Changes to an antibody Fv against a dehydrogenase NAD-binding domain

The starting design is an antibody Fv whose VH and VL loops close around a loop-rich surface of its target, a D-isomer specific 2-hydroxyacid dehydrogenase NAD-binding domain-containing protein from a Gammaproteobacteria bacterium. Each effect described comes from a model's scoring of a predicted interface, so structures and outcomes alike are computed, not measured.

Target sequence: MRFHRLIHLFERQQQAKHWEELTQRPAPDVTVGIMGLGKLGEALARQLKTLNYRLIGYRRSAVEIEGVEIFHGADQVKTFLGRAEILVLLMPATQETRHILNEETLAYLPTGAFVINAGRGDLIDEPALLSALDSGHLGGAALDVFEQEPLPEENPLWNHPKVLVTPHIGSITFPPTACRYIADAIRDHKATGQWPNLVKTEAGY

Starting design: VH: EVQLVQSGAEVKKPGESLRISCKGSGYDFEDYWLTWVRQMPGKGLEWMGRILAWMGLTNYSPSFQGHVTISADKSISTAYLQWSSLKASDTAMYYCARNGSYDSYSLDYWGQGTLVTVSS VL: DIQMTQSPSSLSASVGDRVTITCRASQSISKFLNWYQQKPGKAPKLLIYAASSLQSGVPSRFSGSGSGTDFTLTISSLQPEDFATYYCQQNLSGSRITFGQGTKVEIK

Predicted complex (target, then binder):
């Protein structure tokens, strides 16, 4: 099961040795968009910068972050989303950010894009996410947070073939590990036309 | 005090364009979703769509997608509802309303309404 | 879209009556249900949010209950100013809001 395989990977990440082995490979040539550039978002950007991702970020104002192309304000959100092959959500939960990722904003993402939610569960309209996954618009999602926690057993996200569900593993290690996992899948898809299984149990993770 | 003030009533012919407005005051206008609601004569309330001005993001009801344009000018705290070509069936009262409380996502403040009449 | 069905479509009642209006959703919407009052020629006014929370300035004779698919607005003792049309509205998704068709409360 993808859920158990991902948990297994994260358990190895808690050992500093395995984190270094996983993250030392050159990142595939993919664009990672970070939506929410607070303390956690900036920390993620610094981690991903050392791994040679193309980094873009969206925030309210034009504050520069080294190694990150910043998009801001009303005229740039569509361009930002349209370039994010992997979108990482780290925005705070507010009245304005509730369901910020919805039917229309998901449609701005490139075909085959992946969504990582490591912020708050109510940033995503879950029915809209499921629809975008089912239609083939999104390639997949990696979710550590949900609108209702703990995630109810009957929730369709548990068993969706394109969804990696983790039971609140922790925000600091989840986004970069999920980014690498997905980036390798995107690279292999570009080369082969297939979505290979990237979960490995080999020693050296 | 939160207020939403809409532009005045309009009488138009089919095929004409129209833009009506909703000006917000007493709150940080661009930080709240603003919703448009249609009410046809003698009928109920219909959600048309919403806009978040600081991000320029919109959502449309499937019934209104492609029929109207929702926009905003955050520098004057004003949202707009626009038709490029009116139809007689667009005759209705149009309300703007603010999406409010985080946990309820309710329409907590409403404009007074703009009556649009489209007749040959 | 999530369909919202109100019952009854209209009712007649006397001052002092207890009035109950129901709203049914076509799928679970948890507690994401609001109630509005609209008097003729006026904009709607928020009464109840999150199924049961009373909006500031709304008289305590109004109450809401329910979760999931079945919701109720109750007016414990109808007053002359309560003759209006009442709408429920779901907001499970902030981008996909729907209203019920309305319930007209008329004087008997």
């Amino acid at each position: 099961m993808r859920f158990h395989r991902l948990i297994h990977l994260f358990e190895r990440q808690q050992q500093a040795k395995h984190w270094e082995e996983l993250t030392q490979r050159p990142a595939p040539d993919v664009t990672v968009g970070i939506m929410g550039l607070g303390k956690l978002g900036e920390a993620l950007a610094r981690q991903l910068k050392t791994l040679n991702y193309r980094l873009i970020g969206y925030r309210r104002s034009a504050v520069e972050i080294e190694g990150v192309e910043i998009f801001h304000g009303a005229d740039q959100v569509k361009t930002f989303l349209g370039r994010a092959e992997i979108l990482v959500l780290l925005m705070p939960a507010t009245q304005e950010t509730r369901h910020i990722l919805n039917e229309e904003t998901l449609a701005y993402l490139p075909t085959g894009a992946f969504v990582i939610n490591a912020g708050r569960g109510d940033l995503i309209d879950e029915p809209a996410l499921l629809s975008a996954l089912d239609s083939g618009h999104l390639g997949g999602a990696a979710l550590d947070v949900f609108e209702q926690e703990p995630l109810p057993e009957e929730n369709p996200l548990w068993n969706h073939p394109k969804v990696l569900v983790t039971p609140h593993i922790g925000s600091i290690t989840f986004p970069p590990t999920a980014c690498r996992y997905i980036a390798d899948a995107i690279r292999d898809h570009k080369a082969t036309g297939q979505w290979p299984n990237l979960v490995k149990t080999e020693a050296g993770y | 005090e939160v207020q939403l003030v809409q532009s005045g009533a309009e009488v138009k012919k089919p095929g004409e364009s129209l833009r009506i407005s909703c000006k917000g005051s007493g709150y940080d206008f661009e930080d709240y979703w603003l919703t448009w609601v249609r009410q046809m004569p003698g009928k109920g309330l219909e959600w048309m769509g919403r806009i978040l001005a600081w991000m320029g993001l919109t959502n449309y009801s499937p019934s209104f997608q492609g029929h109207v344009t929702i926009s905003a000018d955050k520098s004057i705290s004003t949202a707009y509802l626009q038709w490029s070509s009116l139809k007689a069936s667009d005759t209705a009262m149009y309300y703007c309303a603010r999406n409010g409380s985080y946990d309820s996502y309710s329409l907590d403040y409403w404009g007074q309404g703009t009556l649009v009449t489209v007749s040959s | 879209d999530i369909q919202m069905t109100q019952s009854p479509s209209s009712l007649s009642a006397s001052v002092g009556d207890r009035v109950t209006i129901t709203c049914r959703a076509s799928q679970s919407i948890s507690k994401f249900l609001n109630w509005y009052q609209q008097k003729p020629g006026k904009a709607p006014k928020l009464l109840i949010y999150a199924a049961s929370s009373l909006q500031s300035g709304v008289p305590s004779r109004f109450s809401g209950s329910g979760s999931g698919t079945d919701f109720t607005l109750t007016i414990s003792s109808l007053q002359p100013e309560d003759f209006a049309t009442y709408y429920c509205q779901q907001n499970l998704s902030g981008s996909r809001i729907t209203f019920g068709q309305g319930t007209k409360v008329e004087i008997k």

Numbering is sequential along each chain, and residues without a VH or VL label belong to the target. VH Glu30 and VH Asp31 form salt bridges with Arg60, while VH Trp54, VH Met55 and VH Leu57 cover a patch that includes Tyr58, Val77 and Ile100. The third VH loop lies against the stretch from Ala93 to Arg98, and the third VL loop hydrogen-bonds to Arg98, His99 and Asp125. Each step changes the incumbent, the best design so far, and is judged against it.

The first step is VL Phe32Tyr, which adds a hydroxyl to a ring packed against Arg98. The predicted effect is negative. Tyrosine keeps the same contact, so the hydroxyl may bring a desolvation cost without finding a partner.

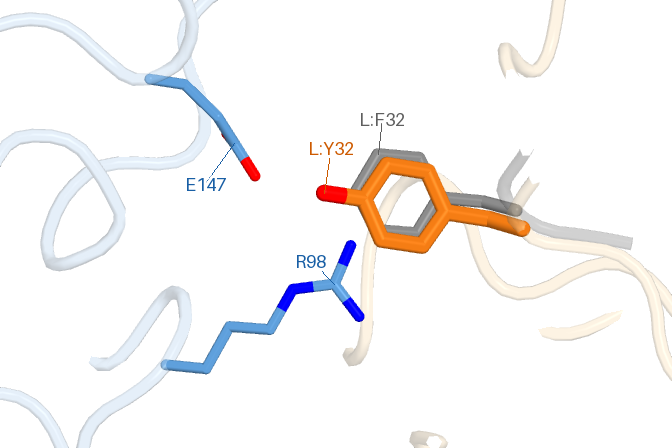
VL Phe32Tyr beside Arg98 and Glu147, with the old side chain gray, the new one orange and target residues blue. Each close-up shows one of several predicted models, with close polar atoms joined by dashes; a bond that most other predictions lack is treated as absent in the text.

VL Ser93Thr adds a methyl group to a serine that hydrogen-bonds to Asp125. The variant is inferior by the score, and its placement on the target is uncertain. Threonine retains a hydroxyl, but its branch may hinder the geometry this bond needs.

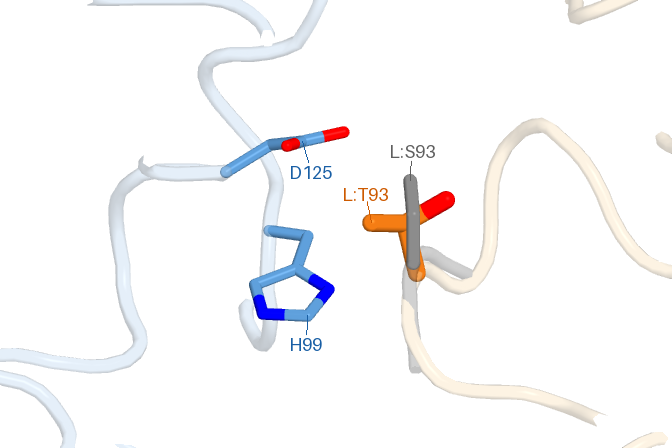
VL Ser93Thr with His99 and Asp125 of the target.

VL Asn91Asp introduces a charge at a residue that bonds to Arg98 through its backbone. It comes out far behind in the prediction, with no reliable binding arrangement. An acid near arginine looks attractive, but the existing bond needs no charge, and losing the amide may unsettle the loop.

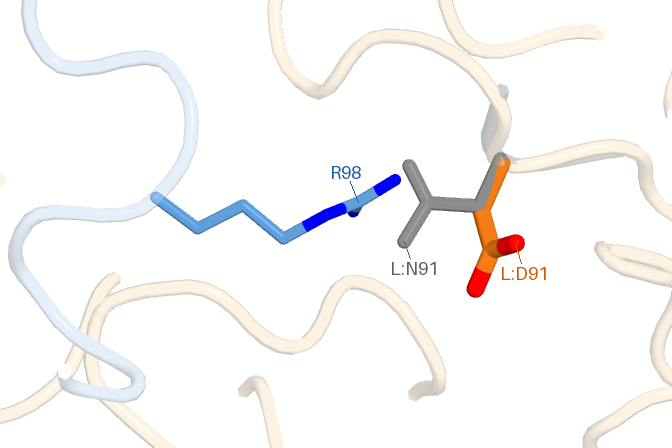
VL Asn91Asp laid onto the earlier design's pose, near Arg98.

The next step, VH Gly56Pro, replaces a glycine that only grazes Ala74. The predicted effect is strongly negative, and the model cannot place the Fv with confidence. Glycine may permit a turn in the second VH loop that other residues adopt poorly.

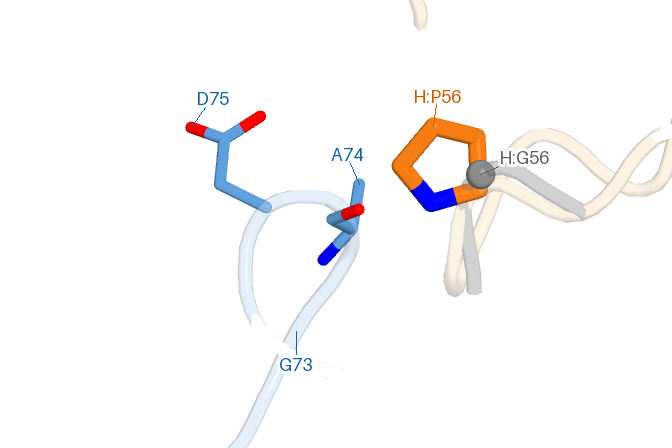
VH Gly56Pro superimposed on the earlier pose, with Gly73, Ala74 and Asp75.

VH Met55Arg puts a charged side chain where methionine rests on Tyr58 and Ile100. This design is far inferior by the score and has no well-defined pose. The patch probably suits the shape and nonpolar character of methionine, whereas a guanidinium group would be costly to bury there.

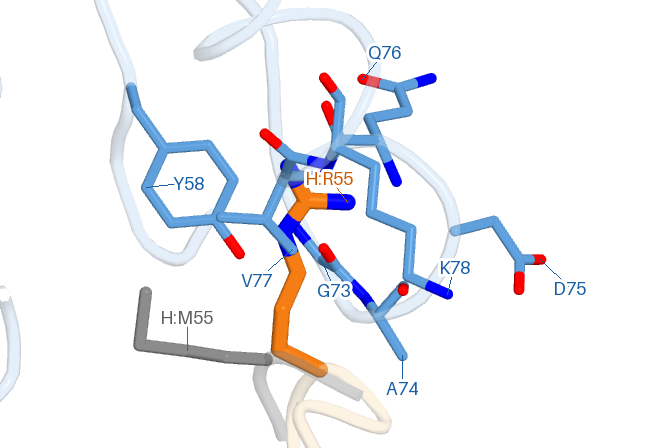
VH Met55Arg overlaid on the earlier pose, with Tyr58 and the stretch from Gly73 to Lys78.

VH Gly56Arg gives a long, flexible side chain to the glycine that skims Ala74. It falls far behind in the prediction, again without a dependable complex. Since proline and arginine both fare badly, the position likely needs the backbone freedom or small size of glycine.

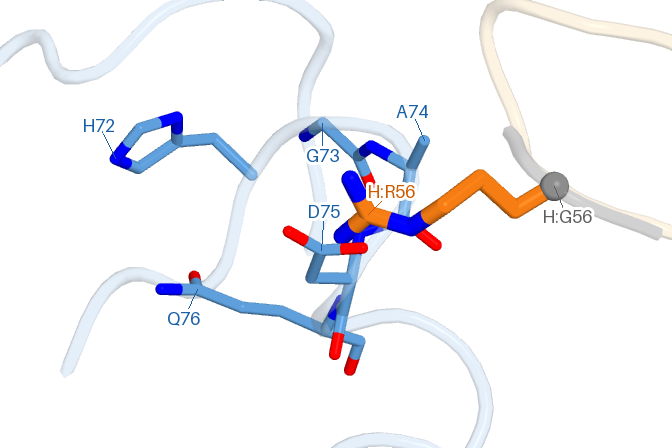
VH Gly56Arg set on the earlier pose, beside target residues His72 to Gln76.

VH Asp103Glu lengthens an acid in the third VH loop that has no stable contact with the target. The predicted effect is positive, and the variant becomes the incumbent. Glutamate makes no lasting contact either, but VL Phe32 gains packing on Glu147, while VH Tyr102 stops packing on Gln95 and Asp122. The benefit seems indirect, perhaps a resettling of the loop.

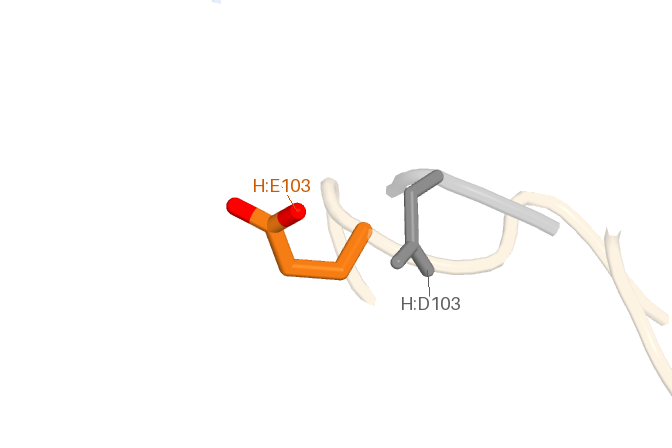
VH Asp103Glu, with no target residue near enough to draw.

VH Tyr105Leu removes a ring that, in the new incumbent, lies against Gln95 and Arg98 and hydrogen-bonds to Asp122. The predicted effect is negative and large. Leucine preserves both packing partners but cannot make the bond. VH Tyr102 regains Gln95, while VH Asn59 loses its packing on Glu104 and VL Phe32 its packing on Glu147. Packing alone appears insufficient here, though this change cannot separate the value of the hydroxyl from that of the ring.

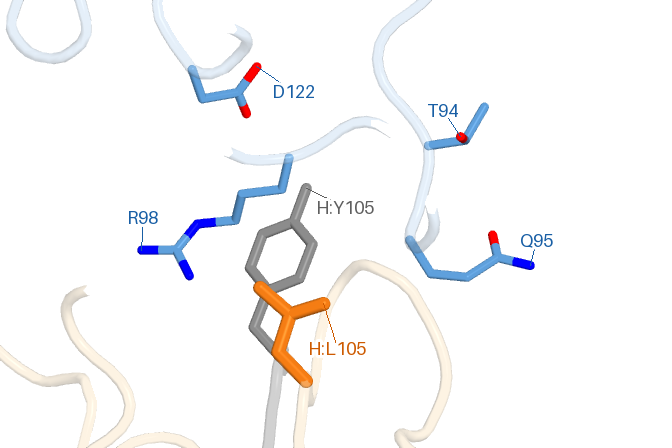
VH Tyr105Leu among Thr94, Gln95, Arg98 and Asp122.

VH Tyr102Trp enlarges an aromatic residue that sits on Ala93 and Thr94. The design comes out behind in the prediction. Tryptophan keeps Thr94 and reaches Gln95 and Asp122 but leaves Ala93, while VH Tyr105 loses Gln95 and VL Phe32 loses Glu147. The rigid indole may displace neighbouring contacts without adding a polar bond in return.

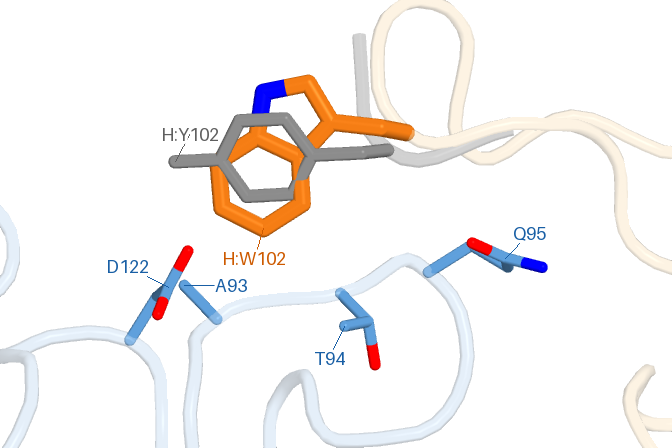
VH Tyr102Trp with Ala93, Thr94, Gln95 and Asp122.

In VL Gly94Phe, a bulky ring goes onto a glycine whose backbone hydrogen-bonds to His99. By the score it is much inferior, and no trustworthy pose emerges. Such a close backbone approach probably leaves little room for a ring.

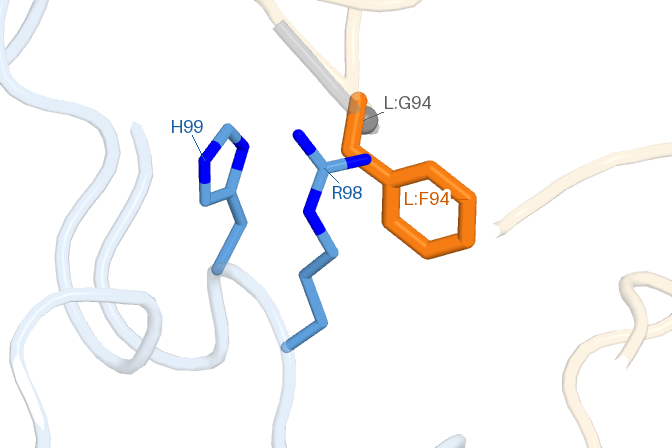
VL Gly94Phe next to Arg98 and His99.

VH Arg50Tyr replaces an arginine that lightly brushes Arg98, His99 and Asn102. The variant lands far behind in the prediction, and its docking is unresolved. Those faint contacts hardly explain the drop, although the reach and hydrogen-bond donors of arginine may help organise this part of the site.

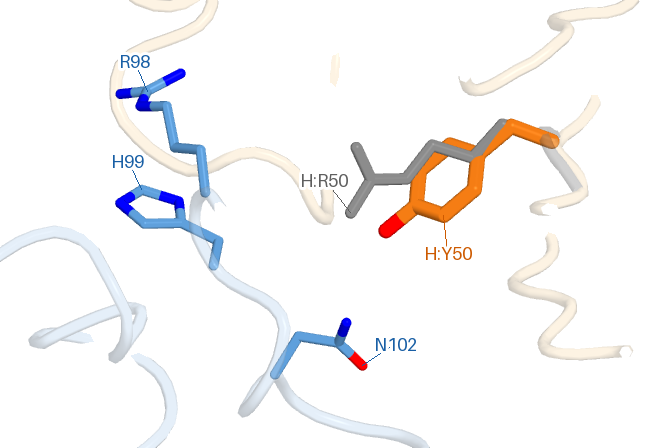
VH Arg50Tyr placed on the earlier pose, with Arg98, His99 and Asn102.

VH Tyr102Arg exchanges the ring on Ala93 and Thr94 for a flexible, positively charged side chain. It is superior by the score and takes over as incumbent. Arginine keeps both contacts, hydrogen-bonds to the Ala93 backbone and forms a salt bridge with Asp122. These polar bonds, which tryptophan did not supply, plausibly outweigh the nearby like charge of Arg120 and the loss of VL Phe32 packing on Glu147.

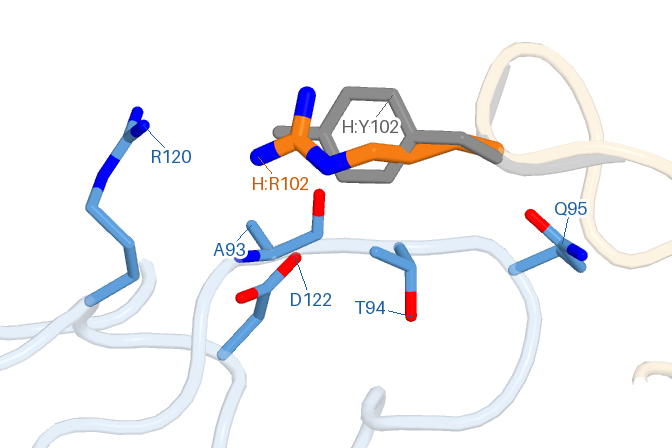
VH Tyr102Arg with Ala93, Thr94, Gln95, Arg120 and Asp122.

VH Tyr32Phe removes the hydroxyl from a ring resting on Gln95. The predicted effect is about neutral, and the incumbent stays. Phenylalanine makes the same contact, suggesting that the hydroxyl contributes little.

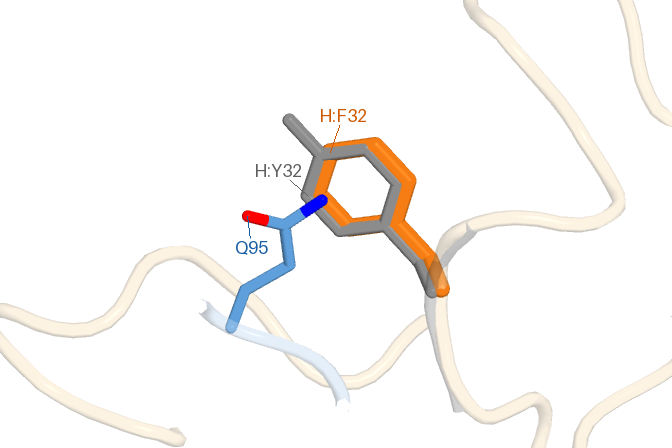
VH Tyr32Phe beside Gln95 of the target.

VH Met55Leu substitutes a branched hydrophobic residue for the methionine on Tyr58 and Ile100. The result is far inferior by the score. Leucine retains those partners and adds Met35 and Val77, and VL Phe32 recovers Glu147. However, VH Trp54 loses its hydrogen bonds to Ala74 and Glu96, and VH Asp31 its backbone bond to Gln95. The branch may shift the loop at its neighbours' expense. Taken with the arginine variant, this suggests a need for a side chain that is both nonpolar and slender.

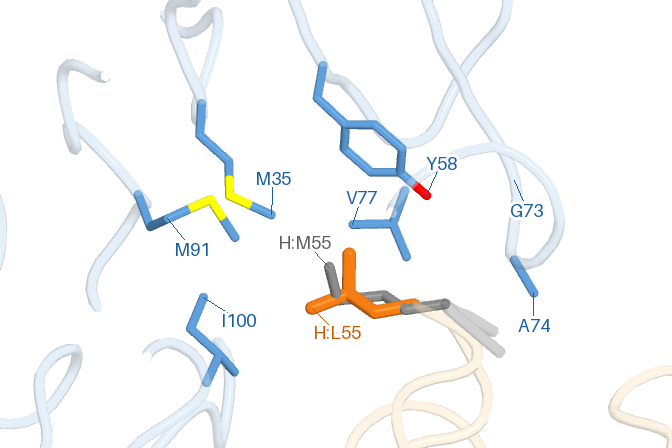
VH Met55Leu amid Met35, Tyr58, Gly73, Ala74, Val77, Met91 and Ile100.

VL Ile97Glu places an acid in the third VL loop, at a position with no persistent target contact. It comes out ahead in the prediction and is carried forward. The glutamate also stays clear of the target, but the VH contacts rearrange. VH Trp33 gains a bond to the Arg98 backbone and packs on Ile100, and VH Tyr32 moves from Gln95 to Glu96. VH Asp31 gives up its backbone bond to Gln95 but escapes the like charge of Glu96. The Fv may be seated better, although the contacts do not show how the change brings this about.

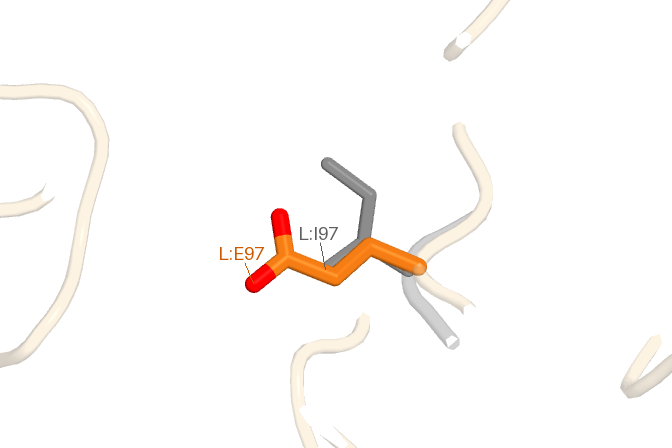
VL Ile97Glu, with no target residue within drawing range.

VH Arg50Ile shortens and neutralises an arginine that now hydrogen-bonds to the His99 backbone. The predicted effect is sharply negative, with no convincing pose. Neither isoleucine nor tyrosine reproduces the long, charged donor, which may be what this position requires.

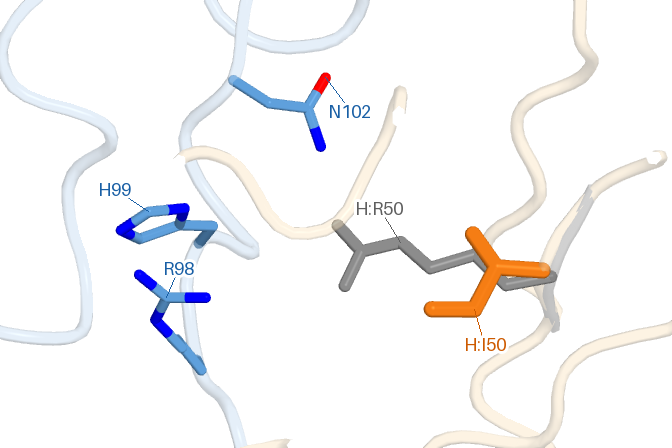
VH Arg50Ile mapped onto the earlier pose, near Arg98, His99 and Asn102.

VH Leu57Phe enlarges a side chain nestled against Val77, Ile100 and Thr105. The variant finishes far behind in the prediction, and its position on the target is uncertain. The ring is probably too large or too flat for a space that leucine fills.

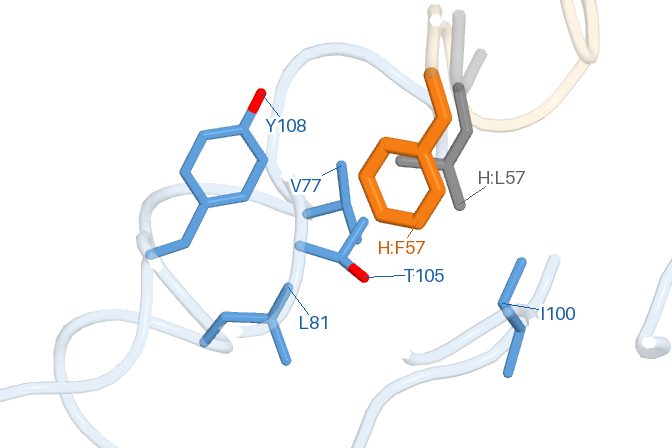
VH Leu57Phe with Val77, Leu81, Ile100, Thr105 and Tyr108.

The best design overall carries VH Asp103Glu, VH Tyr102Arg and VL Ile97Glu. It is far superior to the start by the score, and its interface is predicted with confidence.

Final design: VH: EVQLVQSGAEVKKPGESLRISCKGSGYDFEDYWLTWVRQMPGKGLEWMGRILAWMGLTNYSPSFQGHVTISADKSISTAYLQWSSLKASDTAMYYCARNGSRESYSLDYWGQGTLVTVSS VL: DIQMTQSPSSLSASVGDRVTITCRASQSISKFLNWYQQKPGKAPKLLIYAASSLQSGVPSRFSGSGSGTDFTLTISSLQPEDFATYYCQQNLSGSRETFGQGTKVEIK

In this complex VH Arg102 makes a backbone hydrogen bond with Glu96 and remains near Arg120, but its salt bridge to Asp122 is no longer seen. That bridge is therefore a tentative explanation for its benefit.

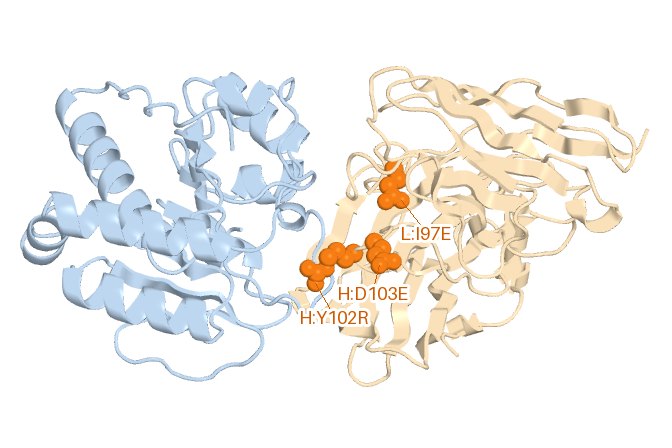
The whole final complex, with the target pale blue, the binder pale orange and side chains that differ from the start as orange spheres.

The predictions favor a binder that pairs closely fitted hydrophobic packing with hydrogen bonds along the target loop from Glu96 to His99. The patch formed by Tyr58, Val77, Ile100 and Thr105 suits methionine at VH 55 and leucine at VH 57, with glycine between them. Arg98 is best flanked by phenylalanine at VL 32 and tyrosine at VH 105, the latter also bonding to Asp122. The third VL loop does best with asparagine, serine and glycine at VL 91, 93 and 94, where they bond to Arg98, Asp125 and His99 respectively. Arginine is preferred at VH 50 and VH 102, and either tyrosine or phenylalanine serves at VH 32. The acids facing Arg60, along with VH Trp33, VH Trp54 and VH Asn59, remain in the interface but are untested.

Glutamates at VH 103 and VL 97 are favored without steady target contacts, so loop positions beside the interface deserve attention. The predictions argue against replacing the two glycines, burying a charge in the hydrophobic patch, or adding bulk or branching where the fit is already close, even when the new residue touches more of the target.